# Minibinder substitutions against a MoaF-related domain-containing protein

The target was a MoaF-related domain-containing protein from Gammaproteobacteria.

Target sequence: MNPQLTQLSGLRFQIDYPDFSFENQYLDEKTIVWKSINGPSMTGKDAGEEVTEQATVINLAVNQFLVSWVEESGLGVTQHLNFSSGQIHSLIRDDKNIIAETGKLTILN

Starting binder sequence: SSGPLTPEEATRLANQMLNVGMLRGLEGVEKFMKNFSIEELEQGVERAEEILDERIEEAEQVSEEEAERAREQKREVMAKLREALRRRKAQ

Predicted complex (target, then binder):
């Protein structure tokens, strides 16, 4: 299936990183709800515990988005979403350190 | 292997601990650890140290500057992981 996305509102998808998995749902163009699948998140949220964030979203091209938000914990998250390739690249940072992850996207709706 | 986790599961937990230990303060690491048994955490911490030692060996092949950076990272992260584990055992 080859989606033709130019905005994220209403989209529900799964992200699989090597060691963490999440479900994301956009309630509108910038309101994201995420939850960890299979175990706790990096911030200790239980699996299935939903967290709502307000993201900055830029549509870079059809099926490609740059997204960023800051979590209550102070962690900064920046994601490049490519629904054509099914690939996500994320930078996760605090004031001292940044880690980079690459993962797989699967649309759920 | 002995303990509750397979080698693959221990490596997965160890990588999670390294990410959390690099990004979070001690309280954040403690919160993450509440989701696991003490036996699982011991396996994860042991495996995390092995992974950090492997990273140090790789850094030594690049330069002494890179090696020292990796050693400092190991000291900081392991101190945090071990203190969080100690606190968990004292509860």
């Amino acid at each position: 299936m080859n989606p033709q996305l130019t905005q994220l509102s209403g989209l529900r998808f799964q992200i699989d990183y090597p060691d963490f998995s999440f479900e994301n749902q956009y309630l509108d163009e910038k309101t994201i709800v995420w939850k960890s699948i299979n175990g706790p998140s990096m911030t200790g949220k239980d699996a299935g515990e939903e967290v709502t964030e307000q993201a900055t979203v830029i549509n870079l091209a059809v099926n490609q988005f740059l997204v960023s938000w800051v979590e209550e914990s102070g962690l900064g998250v920046t994601q490049h979403l490519n629904f054509s390739s099914g690939q996500i690249h994320s930078l996760i940072r605090d004031d001292k350190n940044i880690i980079a992850e690459t993962g797989k996207l699967t649309i759920l709706n | 292997s002995s303990g509750p986790l397979t080698p693959e599961e221990a490596t997965r937990l160890a990588n999670q601990m390294l990410n959390v230990g690099m990004l979070r303060g001690l309280e954040g690491v403690e919160k993450f650890m509440k989701n696991f048994s003490i036996e699982e955490l011991e396996q994860g911490v042991e495996r995390a140290e092995e992974i950090l030692d492997e990273r140090i060996e790789e850094a030594e092949q690049v330069s002494e500057e890179e090696a020292e950076r990796a050693r400092e990272q190991k000291r900081e992260v392991m101190a945090k992981l071990r203190e969080a584990l100690r606190r968990r055992k004292a509860q």

None of these binders was made or tested; all structures and binding effects were predicted.

## Leu23 to Gly

The starting binder served as the template until a variant improved on it. Its Leu23, which rested in helix 1 against target Ile92, Arg93 and Ile99, became Gly. With this substitution, the binder was predicted to bind far more loosely. No reliable pose emerged, probably because glycine left a hydrophobic patch uncovered and may also have destabilized the helix.

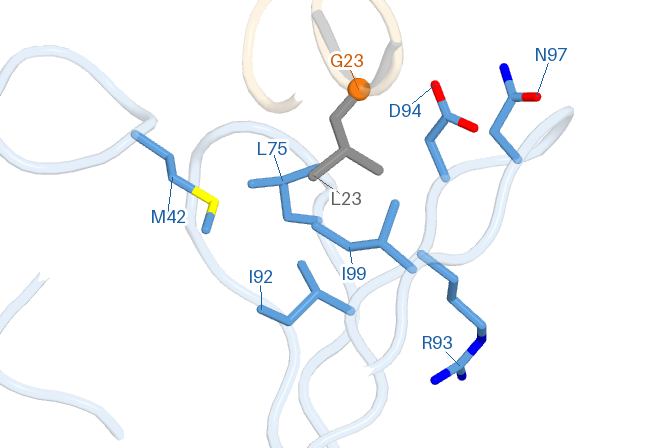
Leu23 to Gly, laid onto the template's pose, with the old side chain gray, the new residue orange and target residues, including Ile92, Arg93 and Ile99, blue. Throughout, dashed lines are the polar contacts of just the one model drawn; a bond that most other predictions lack is treated as absent in the text.

## Gln16 to Thr and Phe36 to Leu

Binder Gln16, in helix 1, hydrogen-bonded to the backbone of target Asp19 and touched Phe20, while binder Phe36, in a loop, lay against target Pro40. Replacing them with Thr and Leu rendered the binder less potent in the prediction. Its placement was uncertain, and either smaller side chain might have fallen short of its partner.

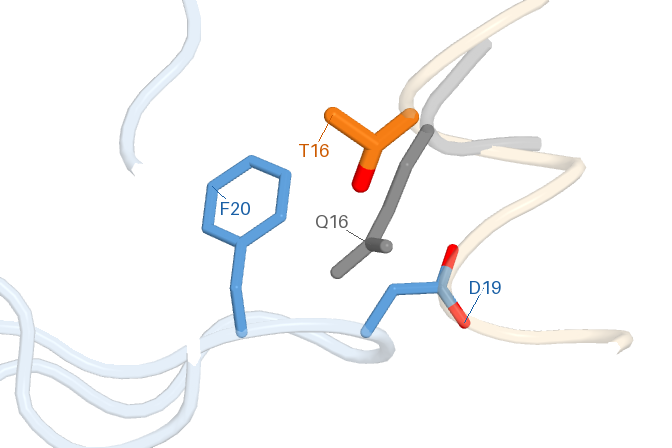
Gln16 to Thr, with target Asp19 and Phe20.

## Val20 to Ala

Ala replaced binder Val20, a helix 1 residue touching target Met42. Modelled with the target, this variant seemed a weaker binder. Its contacts could not be assigned, but alanine presumably offered the methionine too little nonpolar surface.

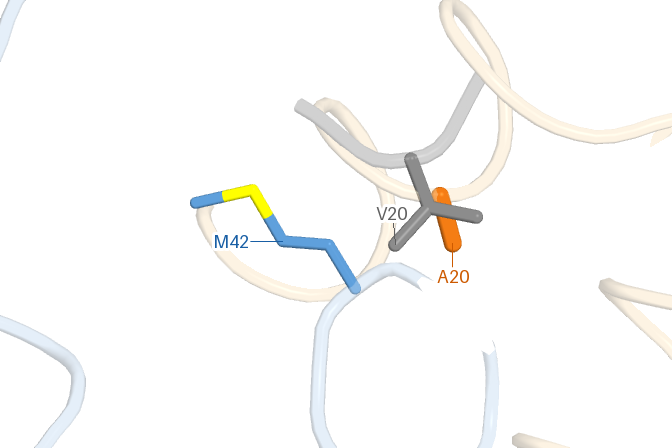
Val20 to Ala, with target Met42.

## Leu23 to Arg

Binder Leu23, seated on the target's strand residues Ile92, Arg93 and Ile99, was changed to Arg. The computed outcome for binding was a steep decline. The complex was poorly defined; a long, charged side chain likely suited neither the isoleucines nor the neighbouring arginine.

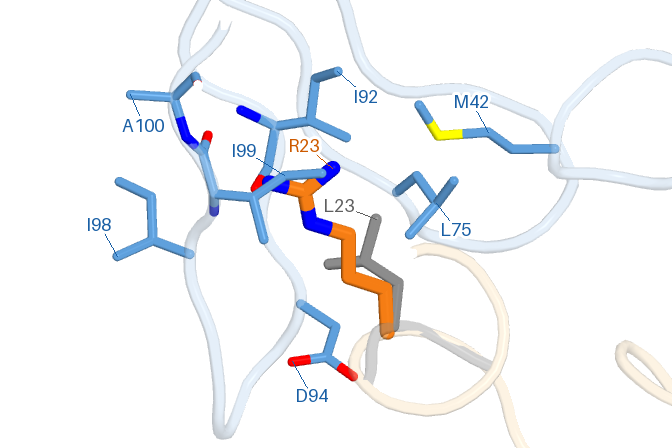
Leu23 to Arg, laid onto the template's pose, with target Ile92, Asp94 and Ile99.

## Leu23 to Trp

The same binder leucine gave way to Trp opposite target Ile92, Arg93 and Ile99. Once Trp was in the sequence, predicted affinity was much lower. No dependable contacts were obtained, but the result suggested that the patch required the right size and shape as well as hydrophobicity.

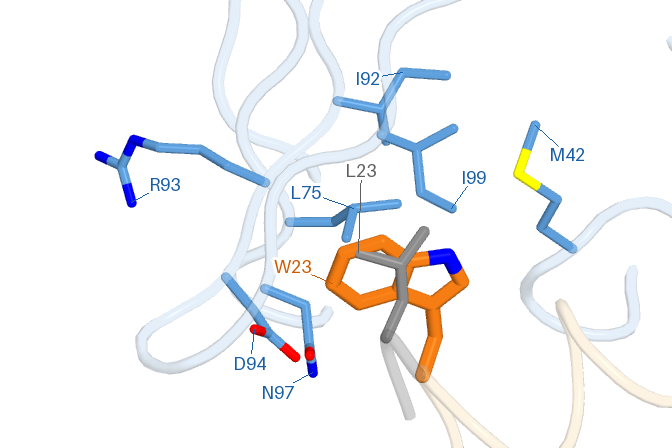
Leu23 to Trp, with target Met42, Leu75, Ile92 and Ile99.

## Arg12 to Trp

Trp replaced binder Arg12, which reached from helix 1 to lie against target Asp19 and hydrogen-bond to its backbone. Set against the template, the variant was predicted to bind far more weakly. Its pose was unresolved. A rigid, neutral indole probably could not reproduce arginine's hydrogen bonding or its attraction to the aspartate.

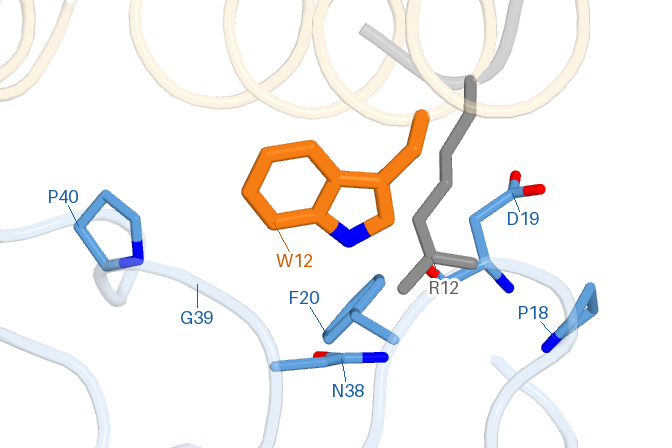
Arg12 to Trp, with target Pro18, Asp19 and Phe20.

## Asn35 to Trp

Binder Asn35, in helix 2 against target Pro40, became Trp. With this change in place, the binder was expected to hold the target more loosely. It could not be positioned with confidence. Although aromatic rings often stack on proline, the indole may have been too bulky here.

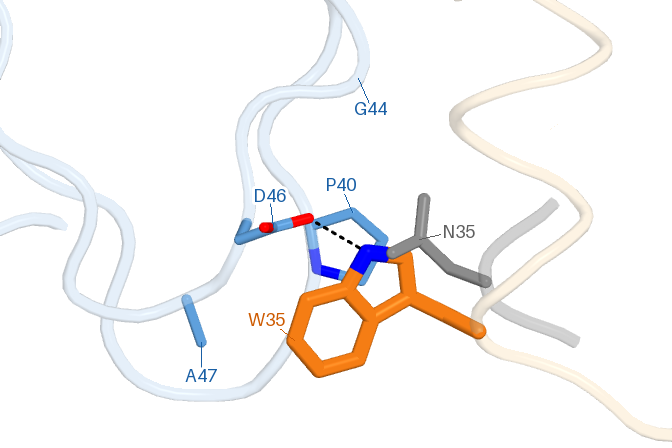
Asn35 to Trp, with target Pro40, Gly44 and Asp46.

## Arg12 to Ser and Met22 to Glu

In binder helix 1, Ser replaced Arg12, a partner of target Asp19, and Glu replaced Met22, whose backbone hydrogen-bonded to target Asn97. Together they rendered the modelled binder far less potent than the template. No trustworthy pose resulted. Losing the arginine was a plausible cause, given the Trp12 result, but the glutamate's share could not be separated.

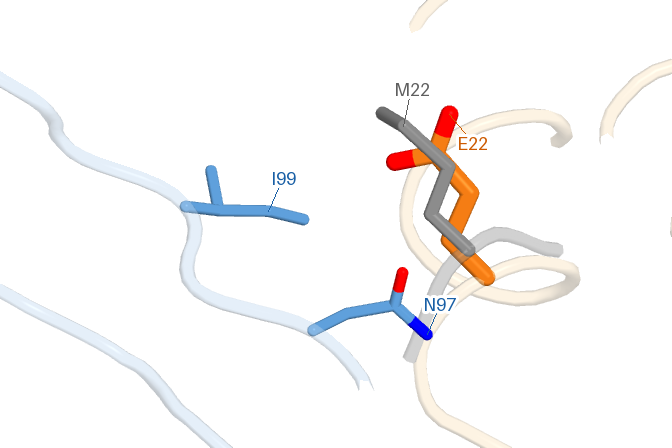
Met22 to Glu, with target Asn97 and Ile99.

## Arg24 to Glu

Binder Arg24, a loop residue that only grazed target Met42, Thr43, Ser73 and Leu75, became Glu. In the modelled complex, the variant appeared to be a weaker binder. Its geometry was uncertain, and such light contacts did not explain the decline, though charge reversal might have contributed.

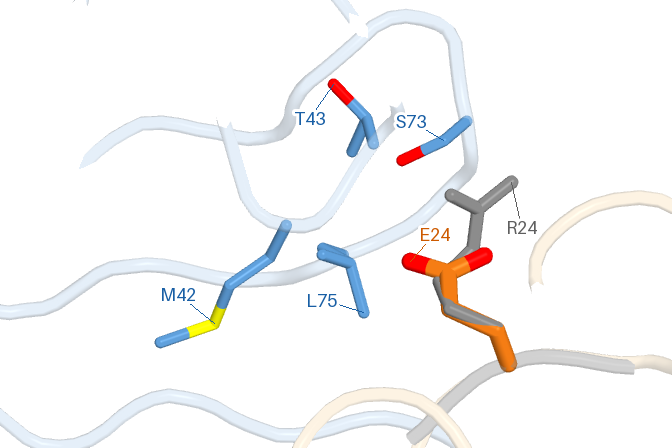
Arg24 to Glu, laid onto the template's pose, with target Met42, Thr43, Ser73 and Leu75.

## Phe32 to His

Binder Phe32, which met target Pro40 from helix 2, was changed to His. The predicted result was a decline in binding. No clear arrangement emerged, but the smaller, more polar ring was probably a poorer partner for proline.

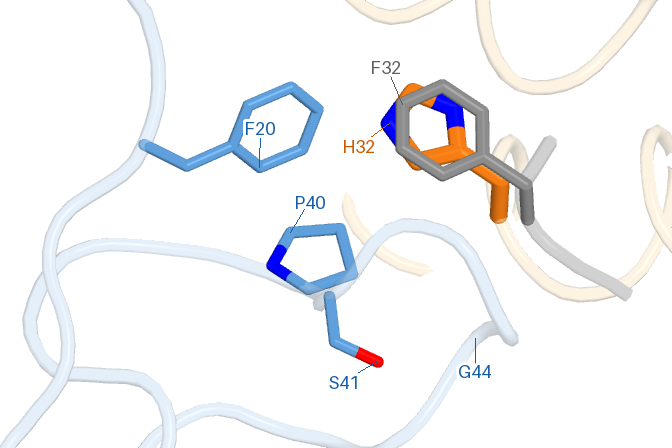
Phe32 to His, with target Phe20, Pro40, Ser41 and Gly44.

## Lys31 to Arg

Arg replaced binder Lys31, a helix 2 residue that just brushed target Thr43. With Arg in the sequence, predicted affinity was much higher, and this variant became the template.

Arg31 itself only skimmed target Thr43 and Gly44. Elsewhere, binder Gln16 gained packing against target Asp19, and binder Leu23 against target Asp94. The hydrogen bond to target Asn97 passed from the binder's Met22 backbone to that of Leu23, and binder Asn19 lost its hydrogen bond to target Glu101. The arginine's own contacts did not explain so large a gain; a subtle reseating of the binder may have helped.

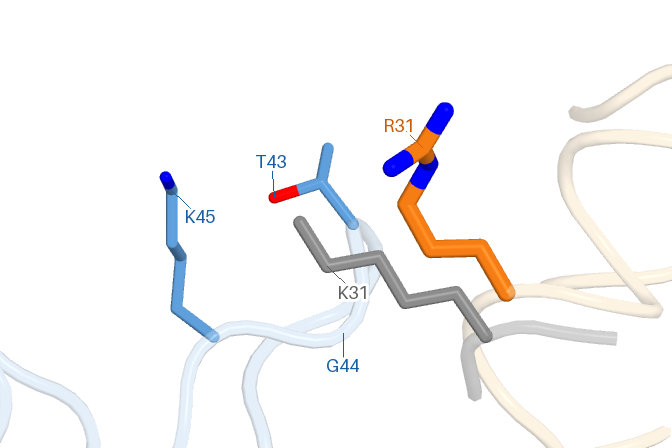
Lys31 to Arg, with target Thr43, Gly44 and Lys45.

## Asn19 to Lys and Asn35 to His

Binder Asn19, in helix 1, now made only glancing contact with target Asp19, Phe20, Ile99 and Glu101. Binder Asn35 touched target Pro40 and hydrogen-bonded to the backbone of target Gly44. They became Lys and His, respectively. Compared with the template, the variant was predicted to bind more tightly, and both substitutions were carried forward alongside Arg31.

Lys19 formed salt bridges with target Asp19 and Glu101 and lay against Ile99 and Glu101. His35 kept the asparagine's contacts, adding packing against target Gly44 and Asp46 and a hydrogen bond to Asp46. Binder Leu23 traded target Leu75 and Asp94 for Met42 and Asn97, and the backbone hydrogen bond to Asn97 returned to binder Met22. Better pairing with acidic residues likely helped, but neither substitution was tried alone.

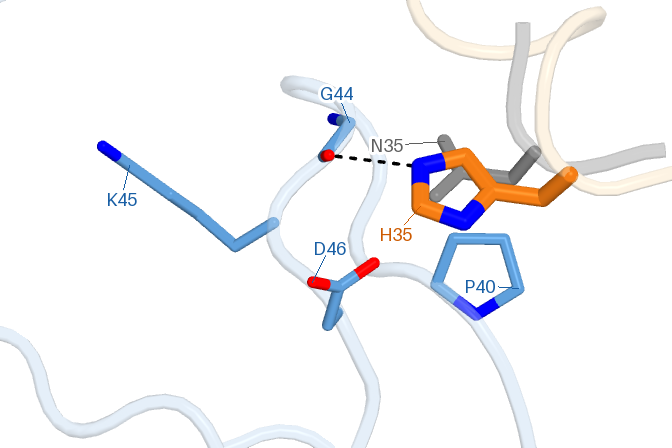
Asn35 to His, with target Pro40, Gly44, Lys45 and Asp46.

## Asn15 to Arg and Gln16 to Lys

In binder helix 1, Arg replaced Asn15, which touched target Asp19, and Lys replaced Gln16, which bonded to that aspartate's backbone and lay against both it and target Phe20. With both in place, the binder was predicted to bind more loosely, so neither was kept. Arg15 gained a salt bridge with target Asp19, while Lys16 kept the packing but hydrogen-bonded to the backbone of target Asn38 instead. Losing glutamine's bond, or crowding positive charges along the helix, may have outweighed the new bridge.

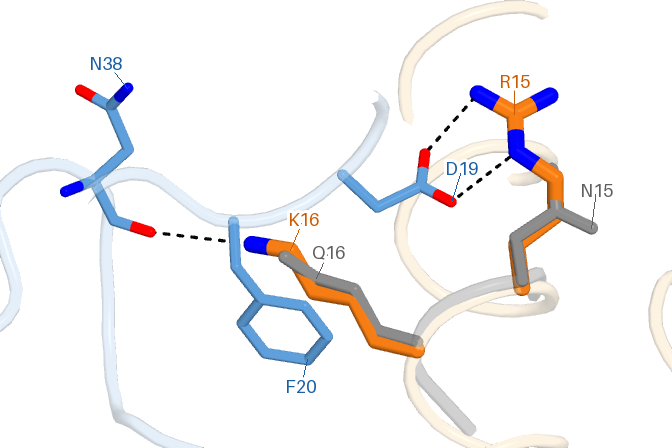
Asn15 to Arg and Gln16 to Lys, with target Asp19, Phe20 and Asn38.

## Phe36 to Tyr and Gly44 to Ala

Binder Phe36, against target Pro40, became Tyr, and the binder's own Gly44, in helix 3 without lasting target contact, became Ala. The pair left predicted potency about equal, and the template was retained. Tyr36 still met Pro40, Ala44 made no steady contact, and binder Phe32 picked up target Ser41. The conserved aromatic ring probably did the same job as before.

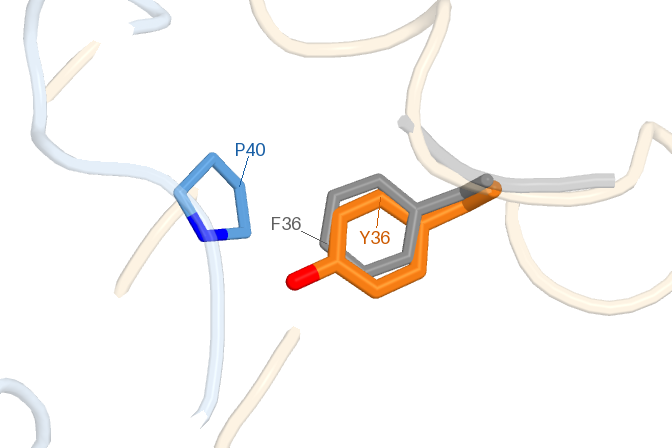
Phe36 to Tyr, with target Pro40.

## Leu23 to His

His replaced binder Leu23, now nestled among target Met42, Ile92, Arg93, Asn97 and Ile99. Modelled in complex, the variant seemed a far weaker binder. His23 hydrogen-bonded to target Asp94 and touched Asn97, Ile98 and Ile99, but no longer packed against Met42, Ile92 or Arg93. Binder Lys19 and Arg24 also lost packing with target Glu101 and Leu75, respectively. A polar bond apparently could not replace leucine's hydrophobic fit.

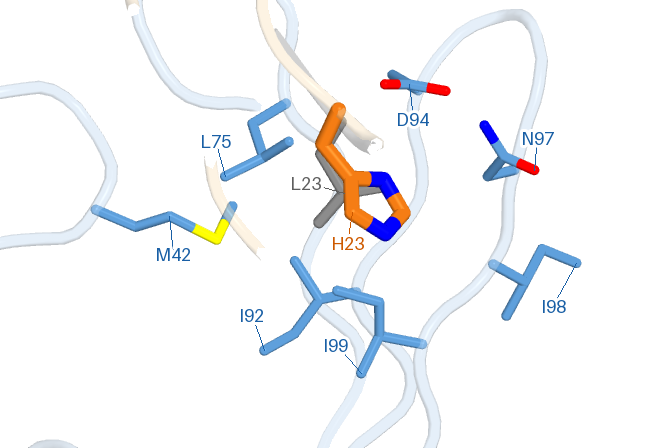
Leu23 to His, with target Met42, Ile92, Asp94, Asn97 and Ile99.

## Gln16 to Ala and Arg31 to Gln

Binder Gln16, which engaged target Asp19 and Phe20, was changed to Ala, and binder Arg31, lightly touching target Thr43 and Gly44, to Gln. The computed outcome for binding was a decline. Ala16 retained only Phe20, and Gln31 had no persistent contact. Binder His35 lost packing with target Asp46, although binder Lys19 and Phe32 gained it with target Asp19 and Phe20, respectively. The missing backbone hydrogen bond, the missing arginine or both could have been responsible.

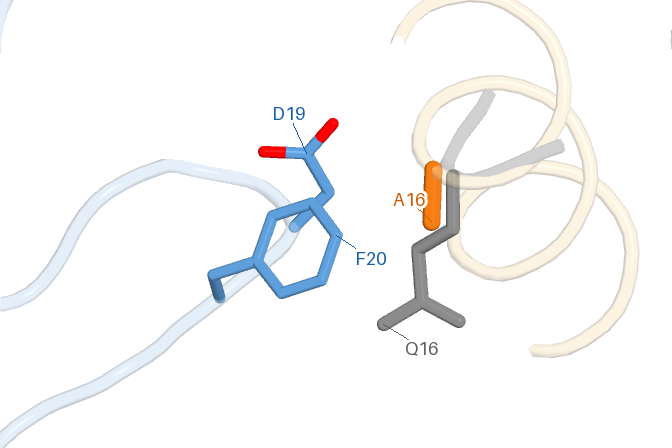
Gln16 to Ala, with target Asp19 and Phe20.

## The resulting design and the target's preferences

The best design combined Asn19 to Lys, Lys31 to Arg and Asn35 to His, and was predicted to bind far better than the start, with a confidently modelled interface.

Final binder sequence: SSGPLTPEEATRLANQMLKVGMLRGLEGVERFMKHFSIEELEQGVERAEEILDERIEEAEQVSEEEAERAREQKREVMAKLREALRRRKAQ

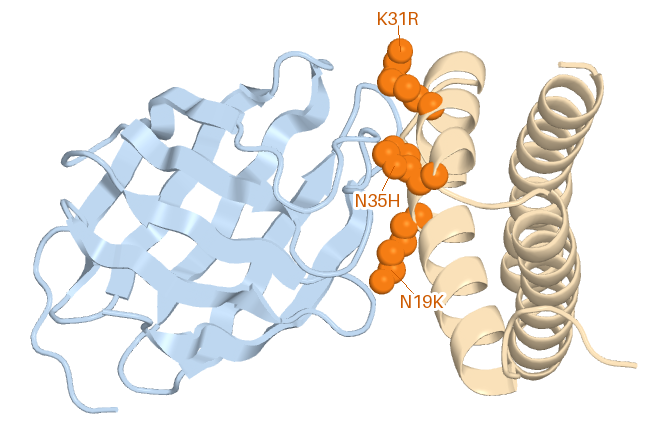
The whole final complex, with the target pale blue, the binder pale orange and the side chains that differ from the start as orange spheres.

The predictions favored leucine at binder position 23, against target Met42, Ile92 and Ile99, with Val20 also covering Met42. Around target Asp19, they favored binder Arg12 and Gln16 as hydrogen-bond donors to the backbone, although Gln16 was never changed alone. Target Pro40 was best served by aromatic binder residues: Phe at 32 and, judging from paired substitutions, Phe or Tyr at 36. Arginine was preferred at binder position 24, which finally lay against target Thr43 and Leu75, and at 31, despite its light contact. Binder Lys19 and His35 were favored as a pair, reaching target Asp19, Glu101 and Asp46.

The predictions argued most strongly against tiny, bulky or polar residues at binder position 23 and against replacing Arg12. They also disfavored Ala20, Glu24, His32, Trp35 and the Arg15 and Lys16 pair in the binder. An added salt bridge or hydrogen bond did not ensure better predicted binding when existing contacts were given up for it.